Biochemist: A phenylalanine juts from a strand of our target, a DUF4286 family protein from a Flavobacteriales bacterium. How does the 82-residue minibinder meet it?

The target sequence: MIVYSITSALDSSIEQKWVEFMVAGHIALIMETGCFIDYRFVRIIPGQGVDVSYNLQLRCEGHPQLSEFRSKYEKELEQILNRNFEGKYASFQSVLEQVEEGVRK

The starting binder: NSELAKLKTPEARQAYLRRRVAGKPNQARRLRRFMQNLLAAGLASALDVPFYRDAKAQVPIVREEYYENARLLEEVERELGQ

Co-folded model of the target and the binder:
């Protein structure tokens, strides 16, 4: 399993709008690509500074599914974010390998 | 740029590029501030090091996008006589 981690640093003025936009439809568009099994959307609890950051963790079967997402869909989905939030956010991505997961029995 | 290519008039291309240029300088600053916050916290969490590295790698990418869009905007504005 691969986790595609998208971290977004926001101007604090758009935090509520960002969360509403992501939850109301943008994450659903990402999931509708069929590249990911599930997601987790979290707020990064800040240490210092004025910016707030959010992290979207997208779990996929492996590198072929991530490669498909990045080659076919990612740029158009980013353009949607740019049309709504340009100037007030910046993002970067990380690729993580899931070694284990569990649930409480 | 696929979105720029879909715009059929110089006026539409100008409006798009003005928006992109106005917003892009702030991305590098936000990435550096995110990195500063991770350093101030001492890179204490397991993901802080890869997040710092990946944020750092993104800075030149967003900077080059700004310069390319600024160049294209100058070209469009010259075409429009501005």
């Amino acid at each position: 399993m691969i986790v595609y981690s998208i971290t977004s640093a926001l101007d604090s003025s758009i935090e509520q709008k960002w969360v509403e936009f992501m939850v109301a439809g943008h994450i659903a568009l990402i999931m509708e690509t069929g590249c990911f099994i599930d997601y987790r959307f979290v707020r990064i609890i800040p240490g210092q500074g004025v910016d707030v950051s959010y992290n979207l963790q997208l779990r996929c079967e492996g590198h072929p599914q991530l490669s498909e997402f990045r080659s076919k869909y990612e740029k158009e989905l980013e353009q949607i974010l740019n049309r709504n939030f340009e100037g007030k956010y910046a993002s970067f991505q990380s690729v993580l390998e899931q070694v284990e997961e569990g649930v409480r029995k | 740029n696929s979105e720029l290519a879909k715009l059929k008039t110089p006026e539409a291309r100008q409006a798009y590029l003005r928006r992109r240029v106005a917003g892009k300088p702030n991305q590098a600053r936000r990435l550096r501030r995110f990195m500063q916050n991770l350093l101030a916290a001492g890179l204490a969490s397991a993901l802080d090091v890869p997040f710092y590295r990946d944020a750092k790698a993104q800075v030149p990418i967003v900077r080059e996008e700004y310069y390319e869009n600024a160049r294209l905007l100058e070209e469009v504005e010259r075409e429009l006589g501005q």

Structural biologist: That is target F92, and the binder surrounds it with L31 and F34 from helix 2 and F51, D54, A55 and Q58 from helix 3. Elsewhere, binder arginines pair with acidic residues in the target's loops. All structures and outcomes here are computed predictions, untested by experiment. Each variant is compared with the incumbent, the best design so far.

Biochemist: Is R30->L, in binder helix 2, better, worse or a tie?

Structural biologist: Far worse, by prediction. The arginine forms salt bridges with target D11 and D51, hydrogen-bonds to the G87 backbone and lies against K88 and Y89. With leucine, no reliable complex emerges. Those polar links may help hold the starting design in place, and a leucine side chain cannot make them.

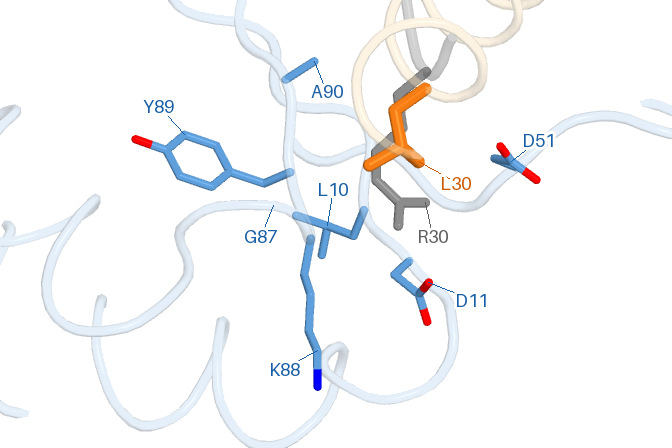
R30->L near target D11, D51, G87, K88 and Y89, with the old side chain gray, the new one orange and target residues blue. Dashes in these pictures mark polar contacts in a single prediction; the text follows the consensus of the predictions, so the two can differ.

Biochemist: Does Q58->M, in helix 3, bind more tightly or more loosely?

Structural biologist: Much more loosely, the prediction says. Glutamine rests against target F92, while the methionine variant has no dependable placement. Methionine usually suits an aromatic neighbor, so that contact does not explain the loss.

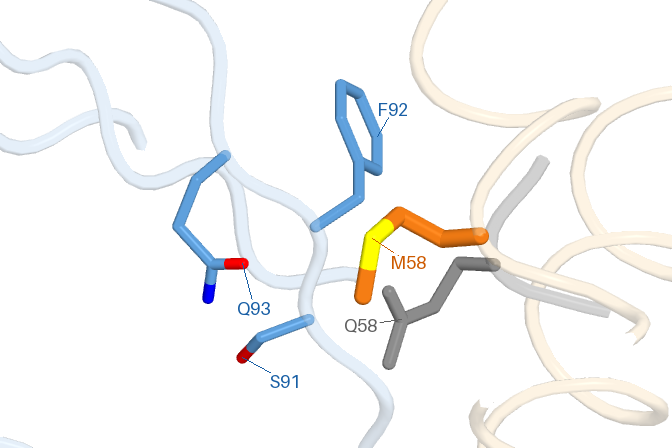
Q58->M overlaid on the earlier pose, beside target S91, F92 and Q93.

Biochemist: Rank R19->Y, in helix 2, against the incumbent.

Structural biologist: The incumbent is predicted to be far stronger. Binder R19 only grazes target R83 and E86, yet tyrosine leaves the docking uncertain. Such light contacts do not account for so large a drop.

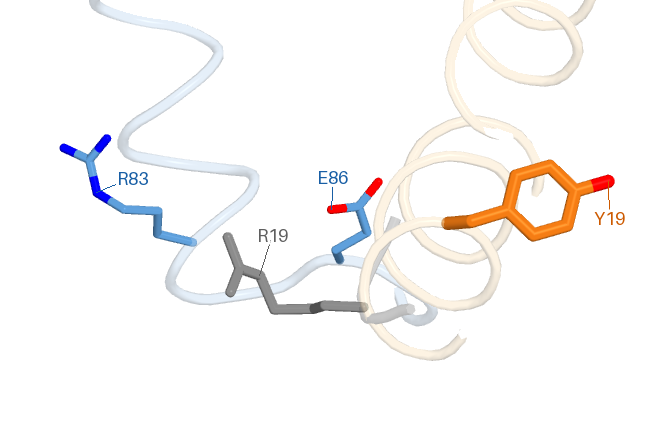
R19->Y superimposed on the earlier pose, near target R83 and E86.

Biochemist: Does F34->Y reduce binding?

Structural biologist: Yes, predicted binding falls sharply. This helix 2 ring nestles among target T7, A9, S53 and F92, and the variant finds no convincing fit. Tyrosine adds only a hydroxyl, so I infer that the spot lacks either room or a hydrogen-bond partner for it.

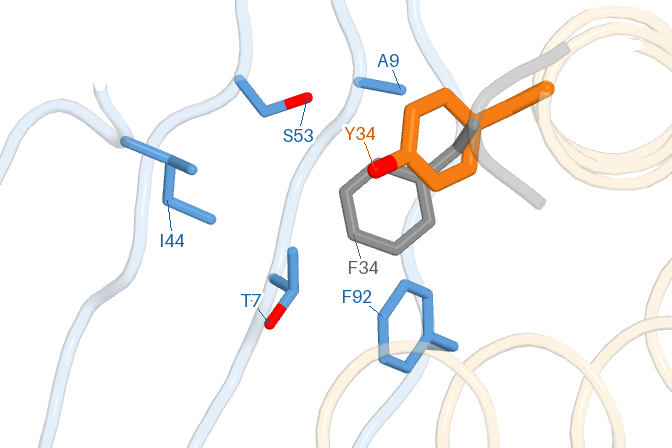
F34->Y on the earlier pose, among target T7, A9, I44, S53 and F92.

Biochemist: Is the target held less tightly after D54->Y, in helix 3?

Structural biologist: Yes, far less tightly, as modelled. Aspartate touches target F92 and S94 and hydrogen-bonds to the serine. The variant cannot be placed with confidence. A bulky ring probably cannot reproduce that short polar link.

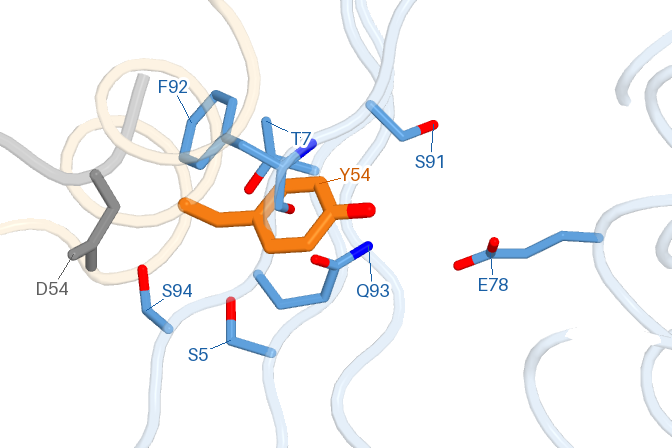
D54->Y overlaid on the earlier pose, near target F92, Q93 and S94.

Biochemist: Better, worse or a tie for R33->P?

Structural biologist: Predicted to be much worse, with no settled binding mode. Binder R33 forms a salt bridge with target D51. Proline removes the charge and also lacks the backbone hydrogen that a helix uses for bonding, so it may distort helix 2. Either effect could be responsible.

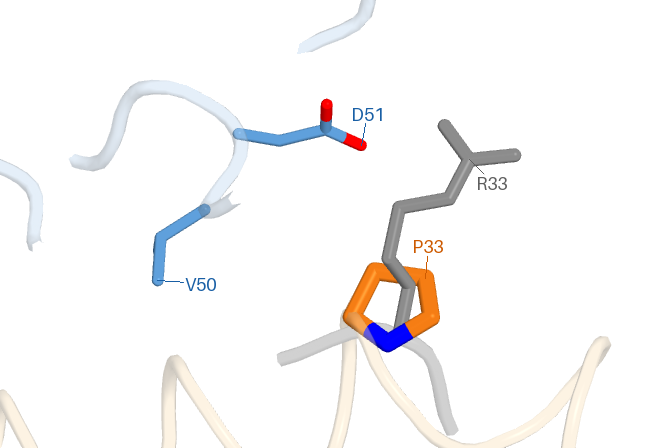
R33->P beside target V50 and D51.

Biochemist: Does R20->Y, in helix 2, tighten or loosen binding?

Structural biologist: It loosens computed binding greatly. Arginine lies against target E86 and pairs with its charge, whereas the variant's position is unresolved. Neutral tyrosine cannot keep that salt bridge, which plausibly explains the loss.

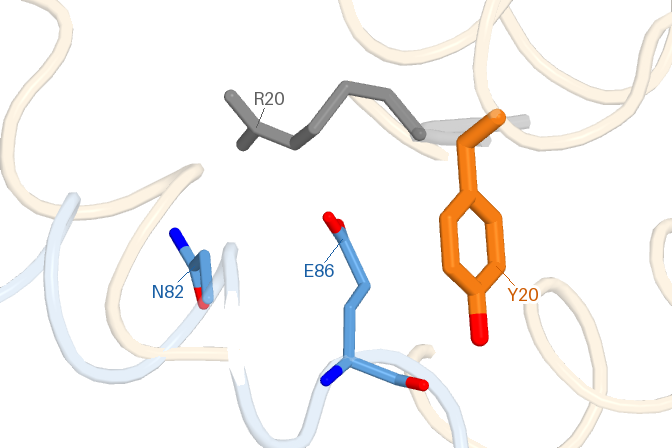
R20->Y superimposed on the earlier pose, beside target N82 and E86.

Biochemist: Which ranks higher, E3->S in helix 1 or the incumbent?

Structural biologist: The incumbent, by a wide predicted margin. Binder E3 reaches a target helix, touching Q79 and forming a salt bridge with R83. The serine variant gives no trustworthy arrangement, perhaps because a short, uncharged side chain cannot secure this edge.

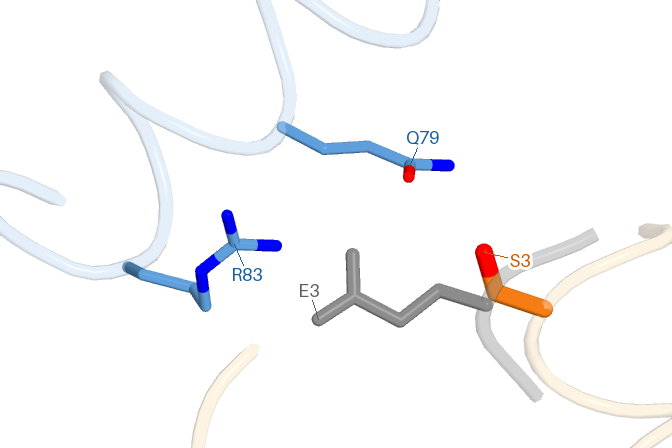
E3->S on the earlier pose, near target Q79 and R83.

Biochemist: Does R30->G weaken binding?

Structural biologist: Yes, severely in the prediction, and the docking is uncertain. Glycine gives up arginine's salt bridges to target D11 and D51 and its bond to the G87 backbone, with no side chain to pack in exchange. Its flexibility may also destabilize helix 2.

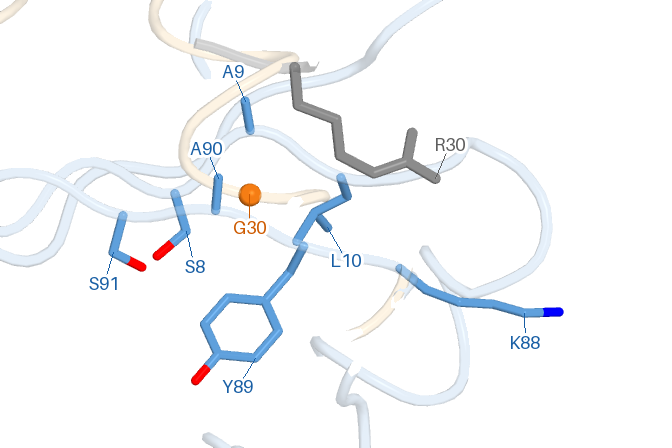
R30->G overlaid on the earlier pose, near target A9, L10, K88 and Y89.

Biochemist: Is the target bound less tightly after A41->G, in helix 2?

Structural biologist: No, more tightly, by prediction. Neither residue keeps a consistent contact with the target, and binder N26 loses its hydrogen bond to the target G87 backbone. The contacts do not explain the gain, though glycine might let the binder's backbone adjust. G41 is carried forward in the new incumbent.

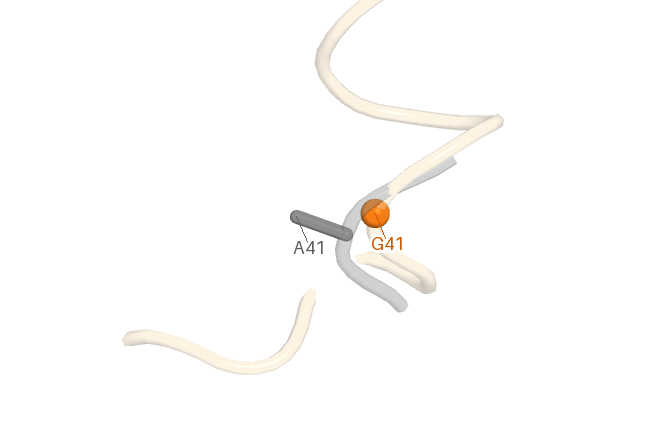
A41->G, with no target residue close enough to be drawn.

Biochemist: How do you tag A28->I, also in helix 2: better, worse or tie?

Structural biologist: Better, as computed. Neither alanine nor isoleucine stays in touch with the target, so the benefit is presumably indirect, perhaps through firmer packing within the binder. The incumbent now carries I28 and G41.

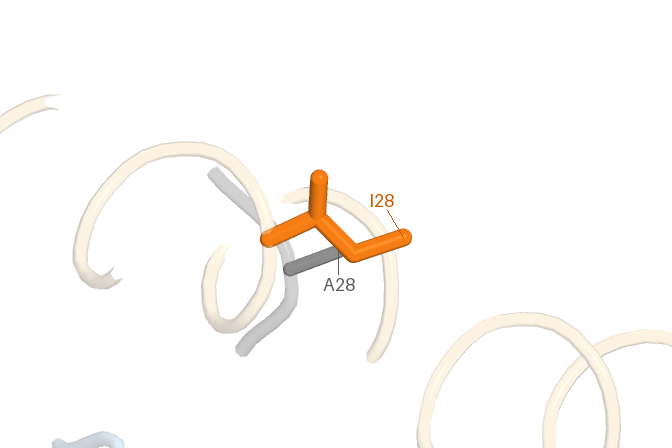
A28->I, with no target residue near enough to show.

Biochemist: Is binding tighter or looser with L31->V?

Structural biologist: It is expected to be far looser. Leucine sits against target A90, which valine scarcely reaches, and binder R30 loses the hydrogen bond it makes to the target K88 backbone in the incumbent. Both side chains are hydrophobic, so leucine's extra reach seems to matter.

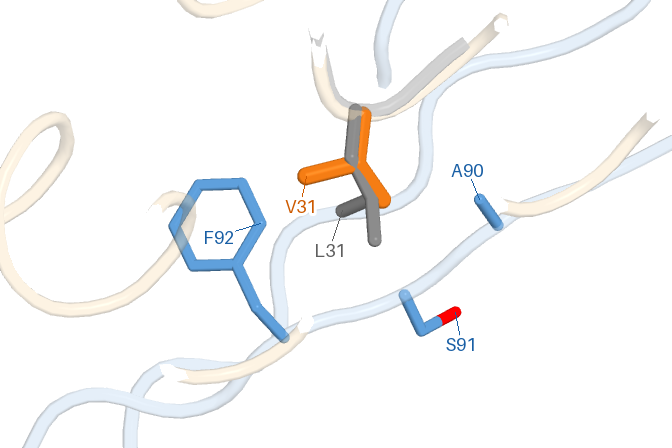
L31->V beside target A90, S91 and F92.

Biochemist: Rank R30->E against the incumbent.

Structural biologist: The incumbent is predicted to bind more strongly. Arginine's salt bridge to target D11 and its bond to the K88 backbone disappear. Glutamate touches target A9 but brings a negative charge close to D11. Binder N26 regains its bond to target G87 and binder F34 picks up target I44, apparently too little to offset the lost links and likely repulsion.

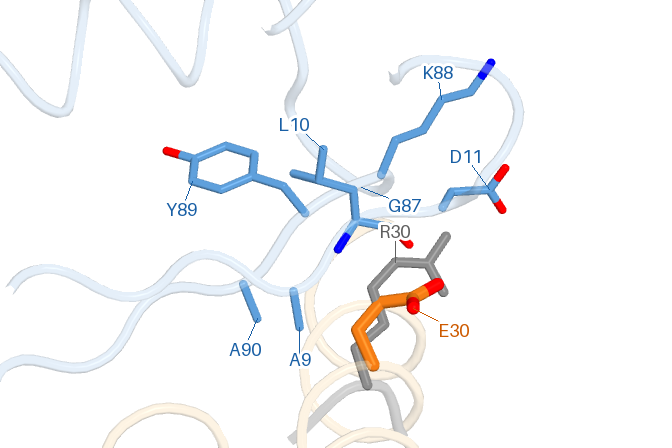
R30->E near target A9, D11, K88 and Y89.

Biochemist: Does Q27->I, in helix 2, reduce binding?

Structural biologist: Yes, the modelled loss is large. Both side chains contact target A90. Binder R30 gains a salt bridge to target D51 while losing its bond to the K88 backbone. That suggests a local shift, but does not clearly explain the size of the drop.

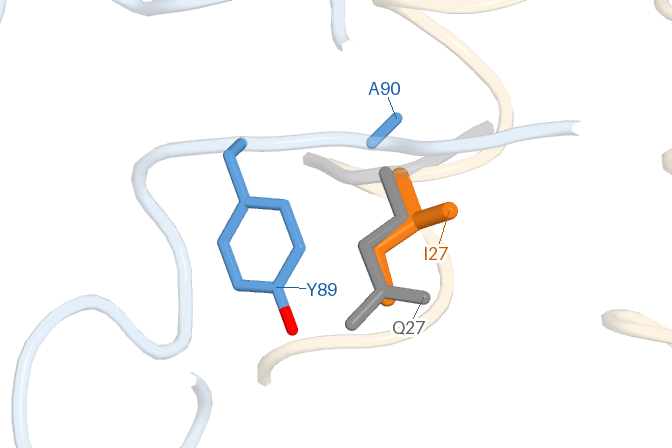
Q27->I beside target Y89 and A90.

Biochemist: Is the target held less tightly after A55->M, in helix 3?

Structural biologist: Yes, much less tightly in the prediction. Methionine touches target F92 as alanine does, but binder D54 and Q58 both come off that ring. Binder R30 also loses its bond to target K88, while binder N37 gains contact with target V50. The longer side chain probably props helix 3 away from the phenylalanine.

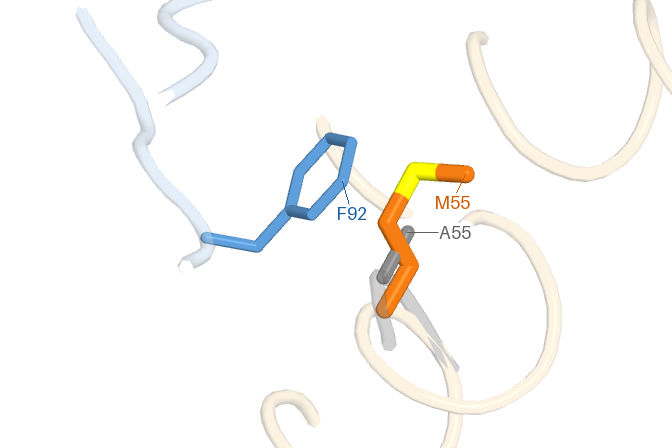
A55->M beside target F92.

Biochemist: Take R30->L on the present incumbent: better, worse or tie?

Structural biologist: Better, according to the prediction. Arginine's links to target D11 and K88 give way to leucine packing against target A9, L10 and Y89, a suitably hydrophobic patch. Binder N26 bonds to the target G87 backbone again, and binder F34 reaches target I44. The same substitution fares far worse in the starting design, so G41, I28 or both presumably make the trade favorable. L30 joins them in the incumbent.

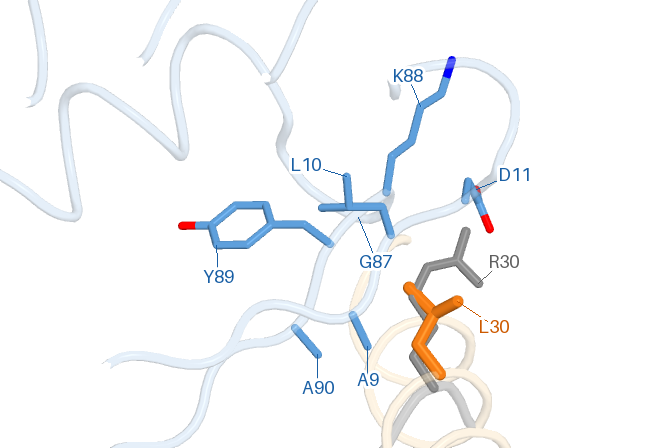
R30->L among target A9, L10, D11, K88 and Y89.

Biochemist: Does A55->Y bind more tightly or more loosely?

Structural biologist: Far more loosely, as modelled. Alanine sits against target F92, but the larger tyrosine only brushes it. Binder F51 loses target S94 and binder R19 loses target E86, although binder Q27 gains a hydrogen bond to the target Y89 backbone. As with methionine, bulk here seems to spoil the seating of helix 3.

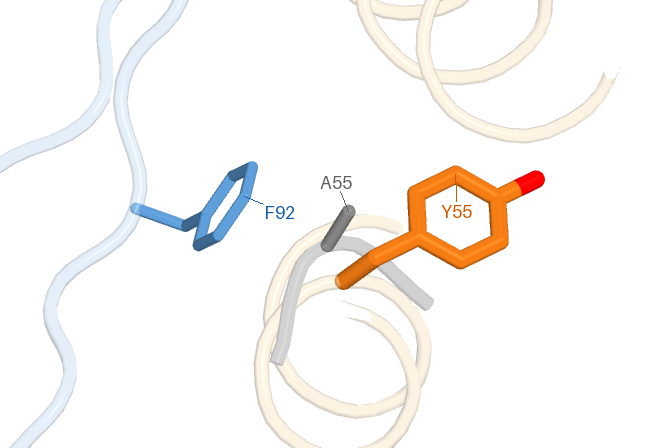
A55->Y next to target F92.

Biochemist: Which design comes out best overall?

Structural biologist: The one combining A28->I, R30->L and A41->G. It is predicted to bind far better than the start, and its interface is modelled with confidence.

Its sequence: NSELAKLKTPEARQAYLRRRVAGKPNQIRLLRRFMQNLLAGGLASALDVPFYRDAKAQVPIVREEYYENARLLEEVERELGQ

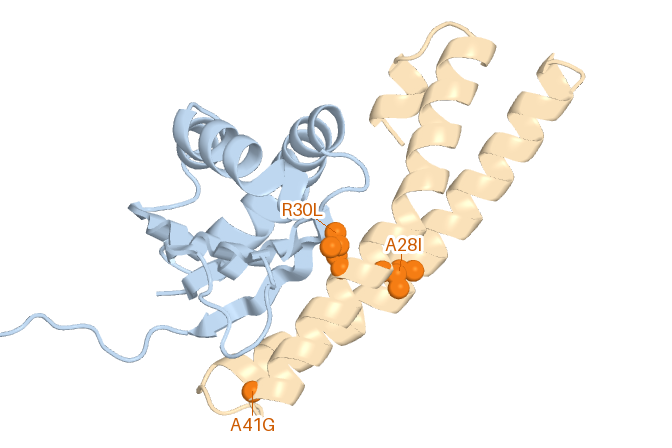
The whole final complex, with the target pale blue, the binder pale orange and side chains that differ from the start as orange spheres.

Biochemist: What does this target want from a binder?

Structural biologist: The predictions favor a close fit around target F92, supplied by binder F34, F51, D54, A55 and Q58. That means a ring without a hydroxyl at 34, a small side chain at 55, glutamine over methionine at 58, and a short hydrogen-bond partner for target S94 at 54. Binder Q27 and L31 cover target A90, and binder L47 meets target L96.

Around that core they favor complementary charges: binder E3 with target R83, and binder R20, R29 and R33 with target E86, D11 and D51, respectively. At binder position 30, leucine is preferred with I28 and G41 present, while arginine is preferred in the starting design, so residues away from the interface can change which side chain suits it.

In the binder, the predictions argue against bulk at 55, tyrosine at 19, 20, 34 or 54, beta-branched replacements at 27 or 31, serine at 3, proline at 33, and glycine or a negative charge at 30.